# Mutating a nanobody against adenosylcobinamide kinase

Target, adenosylcobinamide kinase from an Oscillospiraceae bacterium: MIMVTGGAYEGKTDFVKSHFCCDIIDGRNCDFESVFTVECISNYHLLVKRLIENKQNVIEFTESLFRKNPDLIVIINEIGCGIVPLEKSDRIWREQVGKAGCMIAEKSDTVVRLICGIPTVIKGEL

Starting nanobody (numbered sequentially, not by an antibody scheme): EVQLVESGGGLVQAGGSLRLSCAASGSIADARFMGWYRQAPGKQRVVVASINSYGVISYSNSVKGRFTISRDNAKNTVYLQMNSLKPEDTAVYYCWLVDRYYRKYWGQGTQVTVSS

Here is the predicted structure of the unmutated complex.
Amino acid sequence: MIMVTGGAYEGKTDFVKSHFCCDIIDGRNCDFESVFTVECISNYHLLVKRLIENKQNVIEFTESLFRKNPDLIVIINEIGCGIVPLEKSDRIWREQVGKAGCMIAEKSDTVVRLICGIPTVIKGEL
Amino acid sequence: EVQLVESGGGLVQAGGSLRLSCAASGSIADARFMGWYRQAPGKQRVVVASINSYGVISYSNSVKGRFTISRDNAKNTVYLQMNSLKPEDTAVYYCWLVDRYYRKYWGQGTQVTVSS
Repeated sequence: MIMVTGGAYEGKTDFVKSHFCCDIIDGRNCDFESVFTVECISNYHLLVKRLIENKQNVIEFTESLFRKNPDLIVIINEIGCGIVPLEKSDRIWREQVGKAGCMIAEKSDTVVRLICGIPTVIKGEL
Repeated sequence: EVQLVESGGGLVQAGGSLRLSCAASGSIADARFMGWYRQAPGKQRVVVASINSYGVISYSNSVKGRFTISRDNAKNTVYLQMNSLKPEDTAVYYCWLVDRYYRKYWGQGTQVTVSS
């Protein structure tokens, strides 16, 4: 498993497309079951938001990912930097993304962080 | 480096069957993903069927129930059994593999033509 992280609009999806030449599904609108059979998912943090809204257990879903698709490339935004949201639902979402991100990073052989389109390997190697 | 060679393509009438084979030059046991794409004339290459490293199989909706992917690790070969073929299945079929280092490899493709 590979995790690609960084802030919004930091070039994560373009990096993954150019480096791995893989097909990418979008966590904003994909079917939840699609993540178990694809090469790469973008916007995993928005998939987490949709899981919460559909009363799904984010931690259990993320654990099933390790069992069903251990080779997935996960693109996820860093959330929790900047202004703390006023809405309780947004704070819950940020916490769940943080937990899922830590789980994915632990299971990943490689973790890459993008800043302004510049990749930095923070775990493993490319 | 893995080389992939497809075989088994050809001309077939609608309702017919073909079996594609993809021979790999190395072990496929460690592959993260492997399977089949197809490219119809003037269209983008799209996934048909895949197997992940845990043996989980996926099919595109257009081929579910008609196509069957399988692999033989001892022969380093992946198969696509295509039944109930339709004219819209006419395409170049590419074998593909993602190795343990996330490097992606393609075969040269084999033409499948389904006549009405």

All structures and binding outcomes here are computational predictions, and none has been measured.

## Step 1: V98T

Val98 in the nanobody's CDR3 only grazes target Glu39. Replacing it with threonine is computed to be neutral, so the starting design remains the incumbent, the best design so far. Thr98 is similar in shape and stays at the fringe of Glu39, apparently gaining nothing from its hydroxyl here.

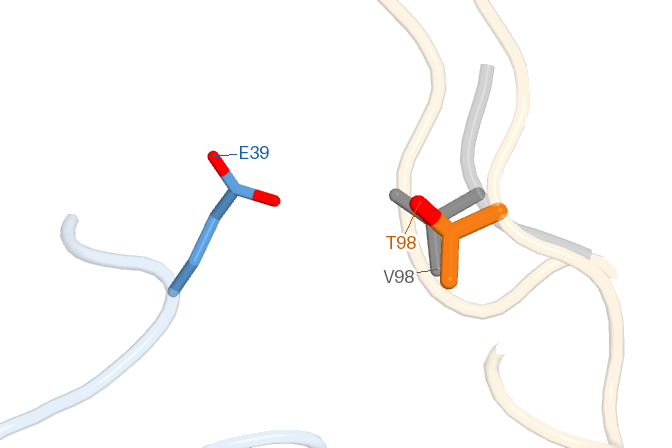
V98T beside target Glu39, with the old side chain in gray, the new one in orange and the target in blue. Each close-up shows one of several predicted models, with close polar atoms joined by dashes; the text goes by what most predictions agree on, which may be fewer bonds.

## Step 2: S53Y

Ser53 in CDR2 hydrogen-bonds to target Asp71. Tyrosine here is computed to be strongly unfavorable and is dropped. The variant has no reliable bound pose to inspect, but tyrosine holds its hydroxyl much farther from the backbone, so it probably loses the bond while crowding the site.

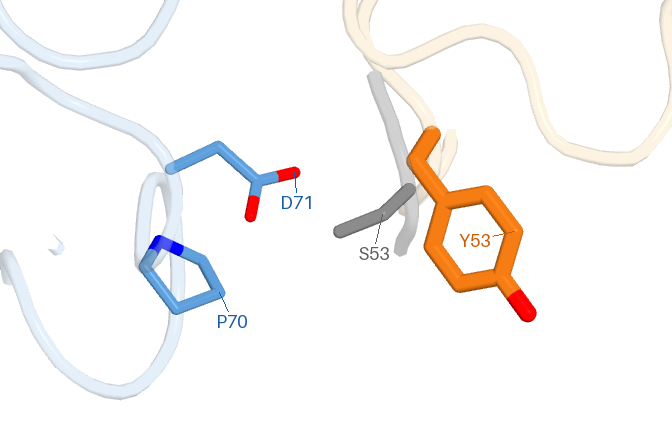
S53Y with target Pro70 and Asp71.

## Step 3: N52L+S53M

Both mutations lie in CDR2, where Asn52 hydrogen-bonds to the backbone of target Lys68 and Ser53 to target Asp71. The computed effect is strongly unfavorable, and the incumbent stands. No convincing complex emerges. Leucine and methionine cannot donate side-chain hydrogen bonds, which is a plausible cause, though the loss cannot be assigned to either alone.

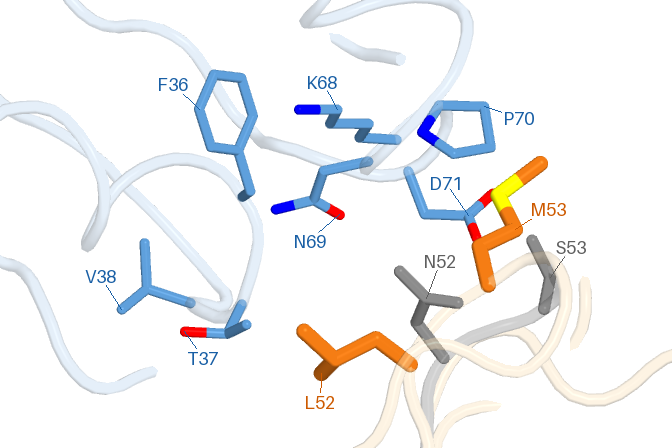
N52L+S53M laid onto the earlier design's pose, with target residues including Lys68, Asn69 and Asp71.

## Step 4: F33M

Phe33 in CDR1 rests against target Val38, Glu39, Asn69 and Asp71. Exchanging it for methionine is computed to be highly unfavorable, so phenylalanine stays. The variant cannot be placed on the target with confidence. Methionine is hydrophobic too, but a flexible chain is probably a poor substitute for a broad, rigid ring spanning these loop residues.

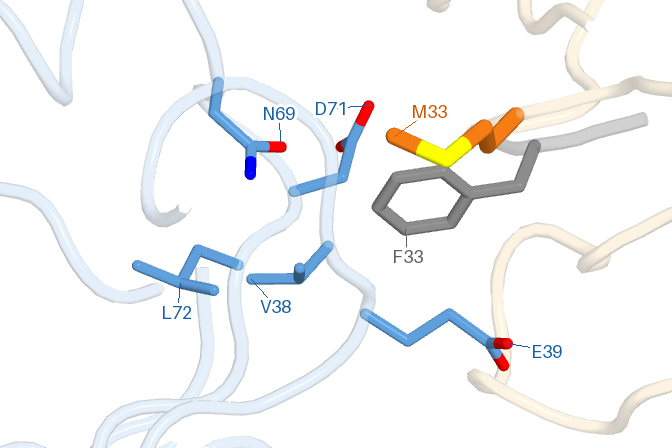
F33M among target Val38, Glu39, Asn69, Asp71 and Leu72.

## Step 5: Y102R+K104R

In CDR3, Tyr102 lies against target Ile2, Phe20, Asp71 and Ile73 and hydrogen-bonds to the backbones of target Met1 and Asp71. Nearby Lys104 forms a salt bridge with target Glu39. Making both arginine leaves the computed outcome about the same, and the pair is not adopted.

Arg102 retains contact with target Ile2 and Phe20 and the bond to the Asp71 backbone. Arg104 keeps the salt bridge, touches target Cys22 and bonds to the backbone of target Cys21. Elsewhere, binder Val56 meets target Lys68, and binder Asn61 bonds to target Asp31. Arginine's flat, hydrogen-bonding tip may partly mimic tyrosine, although the other gains could be masking a cost.

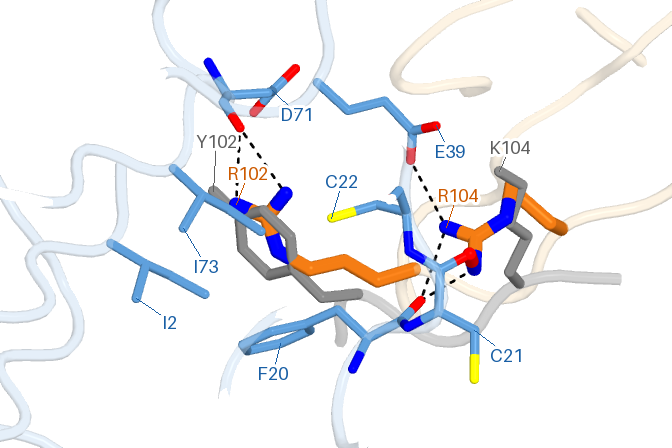
Y102R+K104R with target residues including Ile2, Phe20, Cys21, Glu39 and Asp71.

## Step 6: V56W

Val56 in CDR2 sits just within reach of target Phe36, Thr37 and Lys68. Enlarging it to tryptophan is computed to be unfavorable, and valine is retained. The resulting pose is uncertain. Loose contact does not guarantee an empty pocket, and the indole may simply be too large.

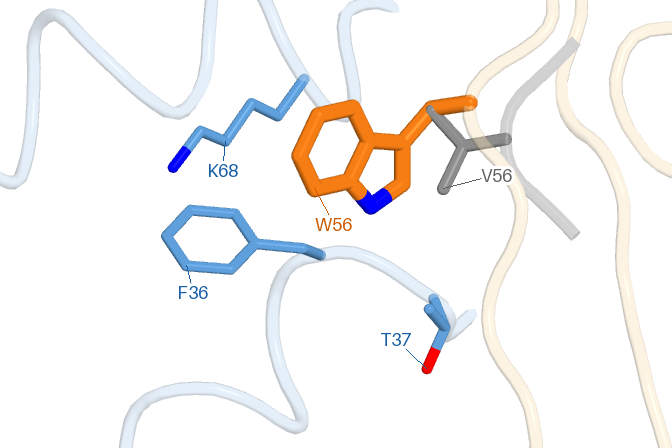
V56W near target Phe36, Thr37 and Lys68.

## Step 7: Y54F

This mutation removes the hydroxyl from CDR2 Tyr54, which leans on target Arg67 and Pro70. It is computed to be favorable, and Y54F enters the incumbent. Phe54 keeps the Pro70 contact, and no new interaction explains the gain. Possibly this spot calls only for a nonpolar surface against the proline.

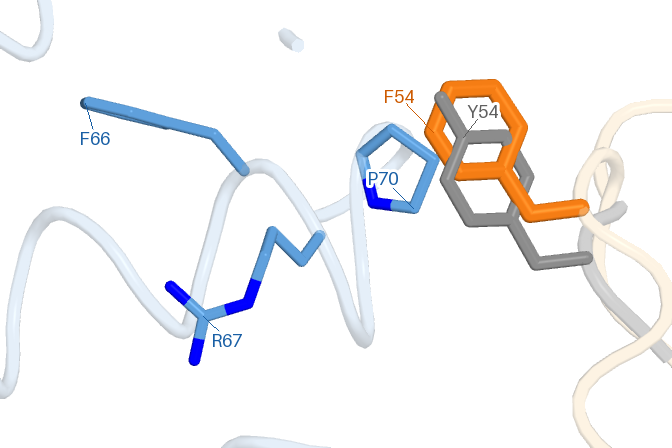
Y54F with target Phe66, Arg67 and Pro70.

## Step 8: V98T

Threonine is tried again at CDR3 Val98, which still only brushes target Glu39 in the Phe54 background. The computed result is essentially unchanged, so the incumbent keeps valine. Thr98 makes the same marginal contact, while binder Trp96 loses its packing against Glu39 at no evident net cost.

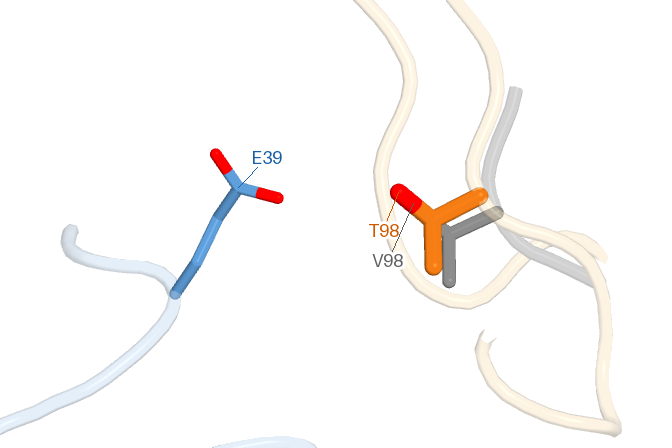
V98T next to target Glu39.

## Step 9: S53H+Y102W

CDR2 Ser53 now hydrogen-bonds to target Asp71 through both backbone and side chain. CDR3 Tyr102 covers target Ile2, Phe20, Asp71 and Ile73 while bonding to the target backbone. Together, histidine and tryptophan at these sites are computed to be strongly unfavorable, and both are discarded. No dependable pose is found. Each enlarges a residue near Asp71 and could disrupt its hydrogen bonding, but this step cannot separate their effects.

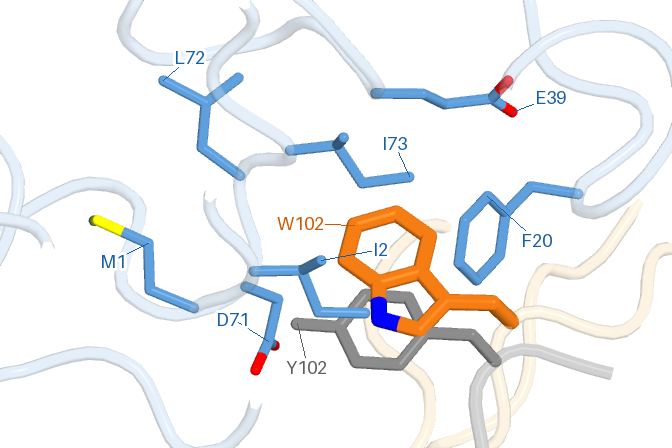
The Y102W mutation with target residues including Met1, Ile2, Phe20, Asp71 and Ile73.

## Step 10: Y102M

Here Tyr102 changes alone, from a ring that covers the target's Ile2, Phe20 and Ile73 patch and bonds to its Met1 and Asp71 backbones. Methionine is computed to be unfavorable by a wide margin and is rejected. With the binding mode unresolved, the likely lesson is that hydrophobicity is not enough. Tyrosine and the arginine of step 5 both offer a flat group and a hydrogen-bond donor, and methionine offers neither.

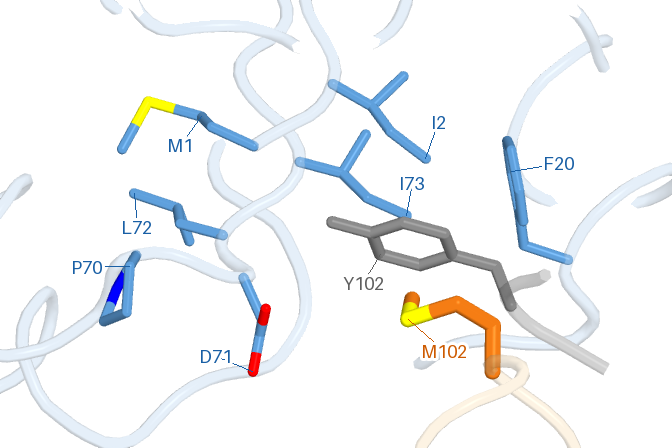
Y102M with target residues including Met1, Ile2, Phe20, Asp71 and Ile73.

## Step 11: S58G

Ser58 in CDR2 sits against target Thr37, and glycine removes its side chain. The change is computed to be favorable, so S58G joins Y54F in the incumbent. Gly58 hardly reaches Thr37, but binder Ser50 now hydrogen-bonds to that residue's backbone. Clearing away one side chain may let a neighbor make a more useful interaction.

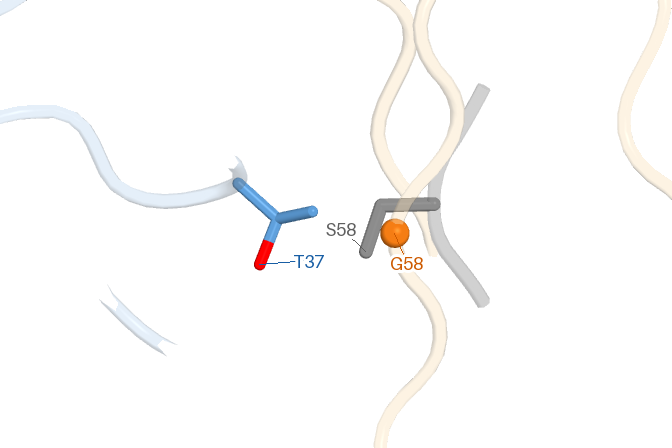
S58G beside target Thr37.

## Step 12: K104S

Lys104 in CDR3 pairs with the charge of target Glu39 and hydrogen-bonds to the backbone of target Cys21. Shortening it to serine has a strongly unfavorable computed effect, and lysine stays. The variant yields no trustworthy pose. Serine lacks the reach and positive charge shared by lysine and arginine, which this acidic part of the target probably requires.

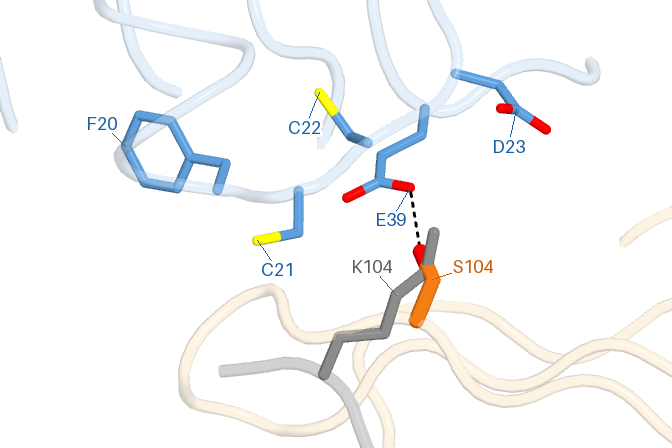
K104S with target Phe20, Cys21, Cys22, Asp23 and Glu39.

## Step 13: G55D+V98T

Gly55 in CDR2 has no consistent contact with the target, and Val98 in CDR3 only skims target Glu39. Mutating them to aspartate and threonine is computed to be favorable, and both are carried forward.

This time Thr98 hydrogen-bonds to Glu39, while Asp55 finds no steady partner on the target. The new bond is a tempting explanation, but V98T alone is neutral in both earlier backgrounds and G55D is never tested alone. The gain could come from either mutation, or from their combination with Gly58.

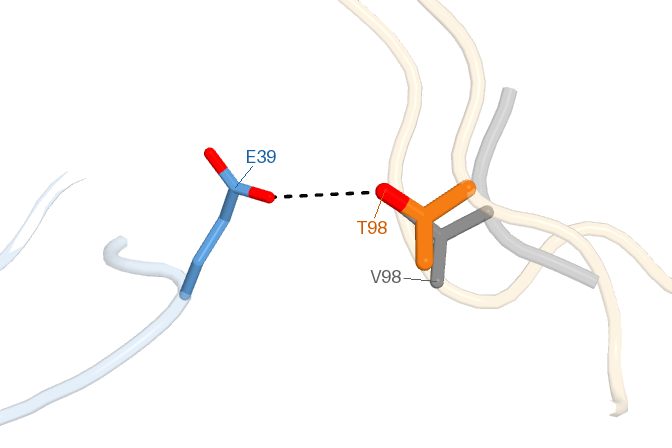
The V98T mutation with target Glu39.

## Step 14: F33Y

This mutation adds a hydroxyl to CDR1 Phe33, which in the incumbent contacts target Val38, Glu39 and Asp71. It is computed to be unfavorable and is not kept.

Tyr33 preserves that packing and adds hydrogen bonds to target Asn69 and the backbones of target Val38 and Leu72, while binder Phe54 loses a contact with target Arg67. The contacts alone do not account for the decline. Burying a hydroxyl means stripping away its water, and the new bonds may not repay that cost.

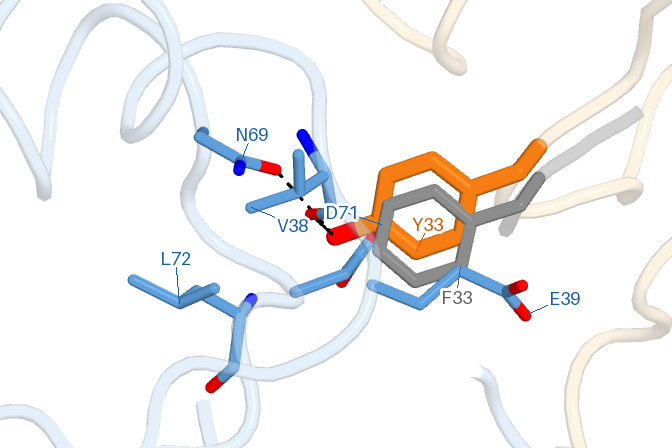
F33Y among target Val38, Glu39, Asn69, Asp71 and Leu72.

## Step 15: I57Y

Ile57 in CDR2 makes only glancing contact with target Thr37. Tyrosine in its place is computed to make little difference, leaving the incumbent as it is. Tyr57 engages Thr37 no more closely, which suggests that the side chain points mostly away from the interface.

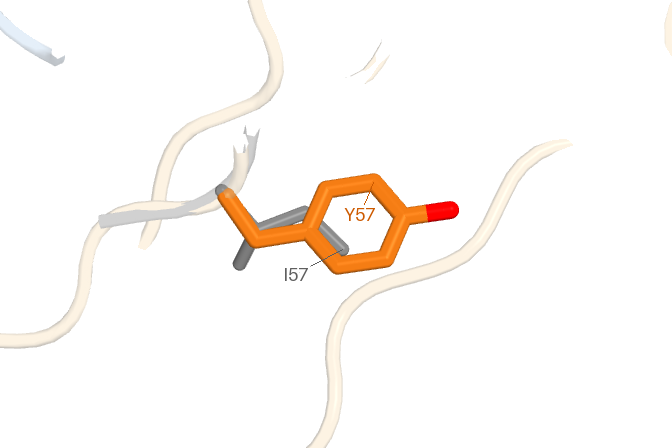
I57Y, with no target residue near enough to be drawn.

## Step 16: F54A

In the incumbent, CDR2 Phe54 lies against target Arg67 and Pro70. Cutting it back to alanine is computed to be favorable, and this variant takes over. Ala54 still contacts Pro70, and binder Asn52 gains a hydrogen bond to target Asn69. The progression from tyrosine to phenylalanine to alanine suggests that a methyl group is enough for the proline, and that less bulk lets the loop settle better.

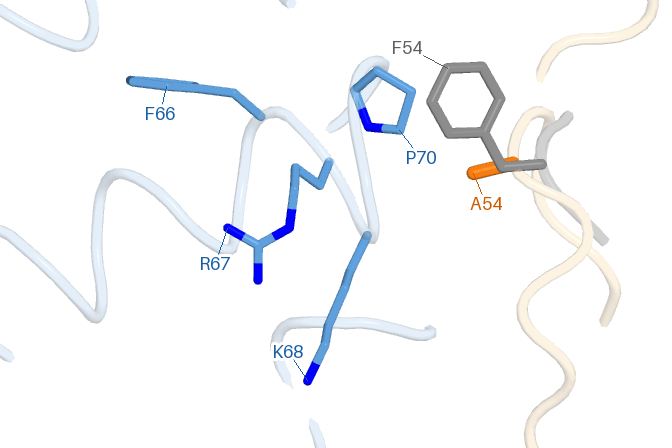
F54A with target Phe66, Arg67, Lys68 and Pro70.

## Step 17: G58L+Y102K

CDR2 Gly58 lies at the edge of target Thr37, while CDR3 Tyr102 covers target Ile2, Phe20, Asp71 and Ile73 and bonds to the Asp71 backbone. The double mutation is computed to be highly unfavorable and is set aside. No well-defined complex is predicted. Leucine adds bulk where removing it helps, and lysine lacks the flat surface of tyrosine or arginine, so either or both could be responsible.

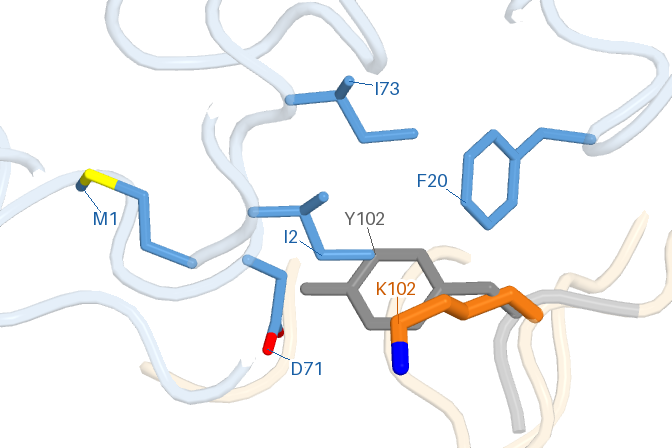
The Y102K mutation with target Met1, Ile2, Phe20, Asp71 and Ile73.

## The final design

The best design overall is the incumbent from step 16, which differs from the start by Y54A+G55D+S58G+V98T. It is computed to be far more favorable than the starting nanobody, and its interface is predicted with confidence.

Final sequence: EVQLVESGGGLVQAGGSLRLSCAASGSIADARFMGWYRQAPGKQRVVVASINSADVIGYSNSVKGRFTISRDNAKNTVYLQMNSLKPEDTAVYYCWLTDRYYRKYWGQGTQVTVSS

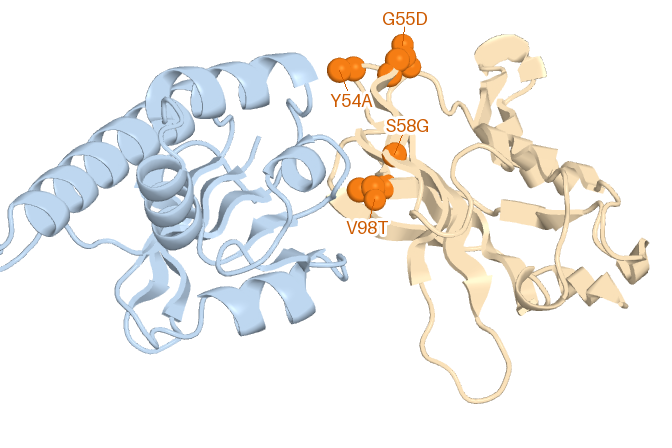
The whole final complex, with the target in pale blue, the nanobody in pale orange and the side chains that differ from the start as orange spheres.

## What this target wants from a binder

The predictions favor positive charges and hydrogen-bond donors facing the target's acidic loops. In the final model, target Asp71 is held by binder Arg32 and Ser53, target Glu39 by binder Trp96, Thr98 and Lys104, and target Asp23 by binder Lys104 and framework Arg45. Of the positions tested, 53 appears to need a small polar side chain and 104 a long cationic one.

Flat side chains carry much of the modelled packing. Binder position 33 favors phenylalanine over both methionine and tyrosine. At 102, tyrosine covers target Ile2, Phe20 and Ile73 while bonding to the Asp71 backbone. Arginine is the only replacement tolerated there, and it is tested only alongside K104R.

In CDR2, the predictions favor small residues, with Ala54 and Gly58 accompanied by new hydrogen bonds from binder Asn52 and Ser50. Asp55 and Thr98 are supported as a pair. For predicted binding, avoid bulky aromatics at 53, 54 and 56, methionine in place of the rings at 33 and 102, and a short, uncharged residue at 104.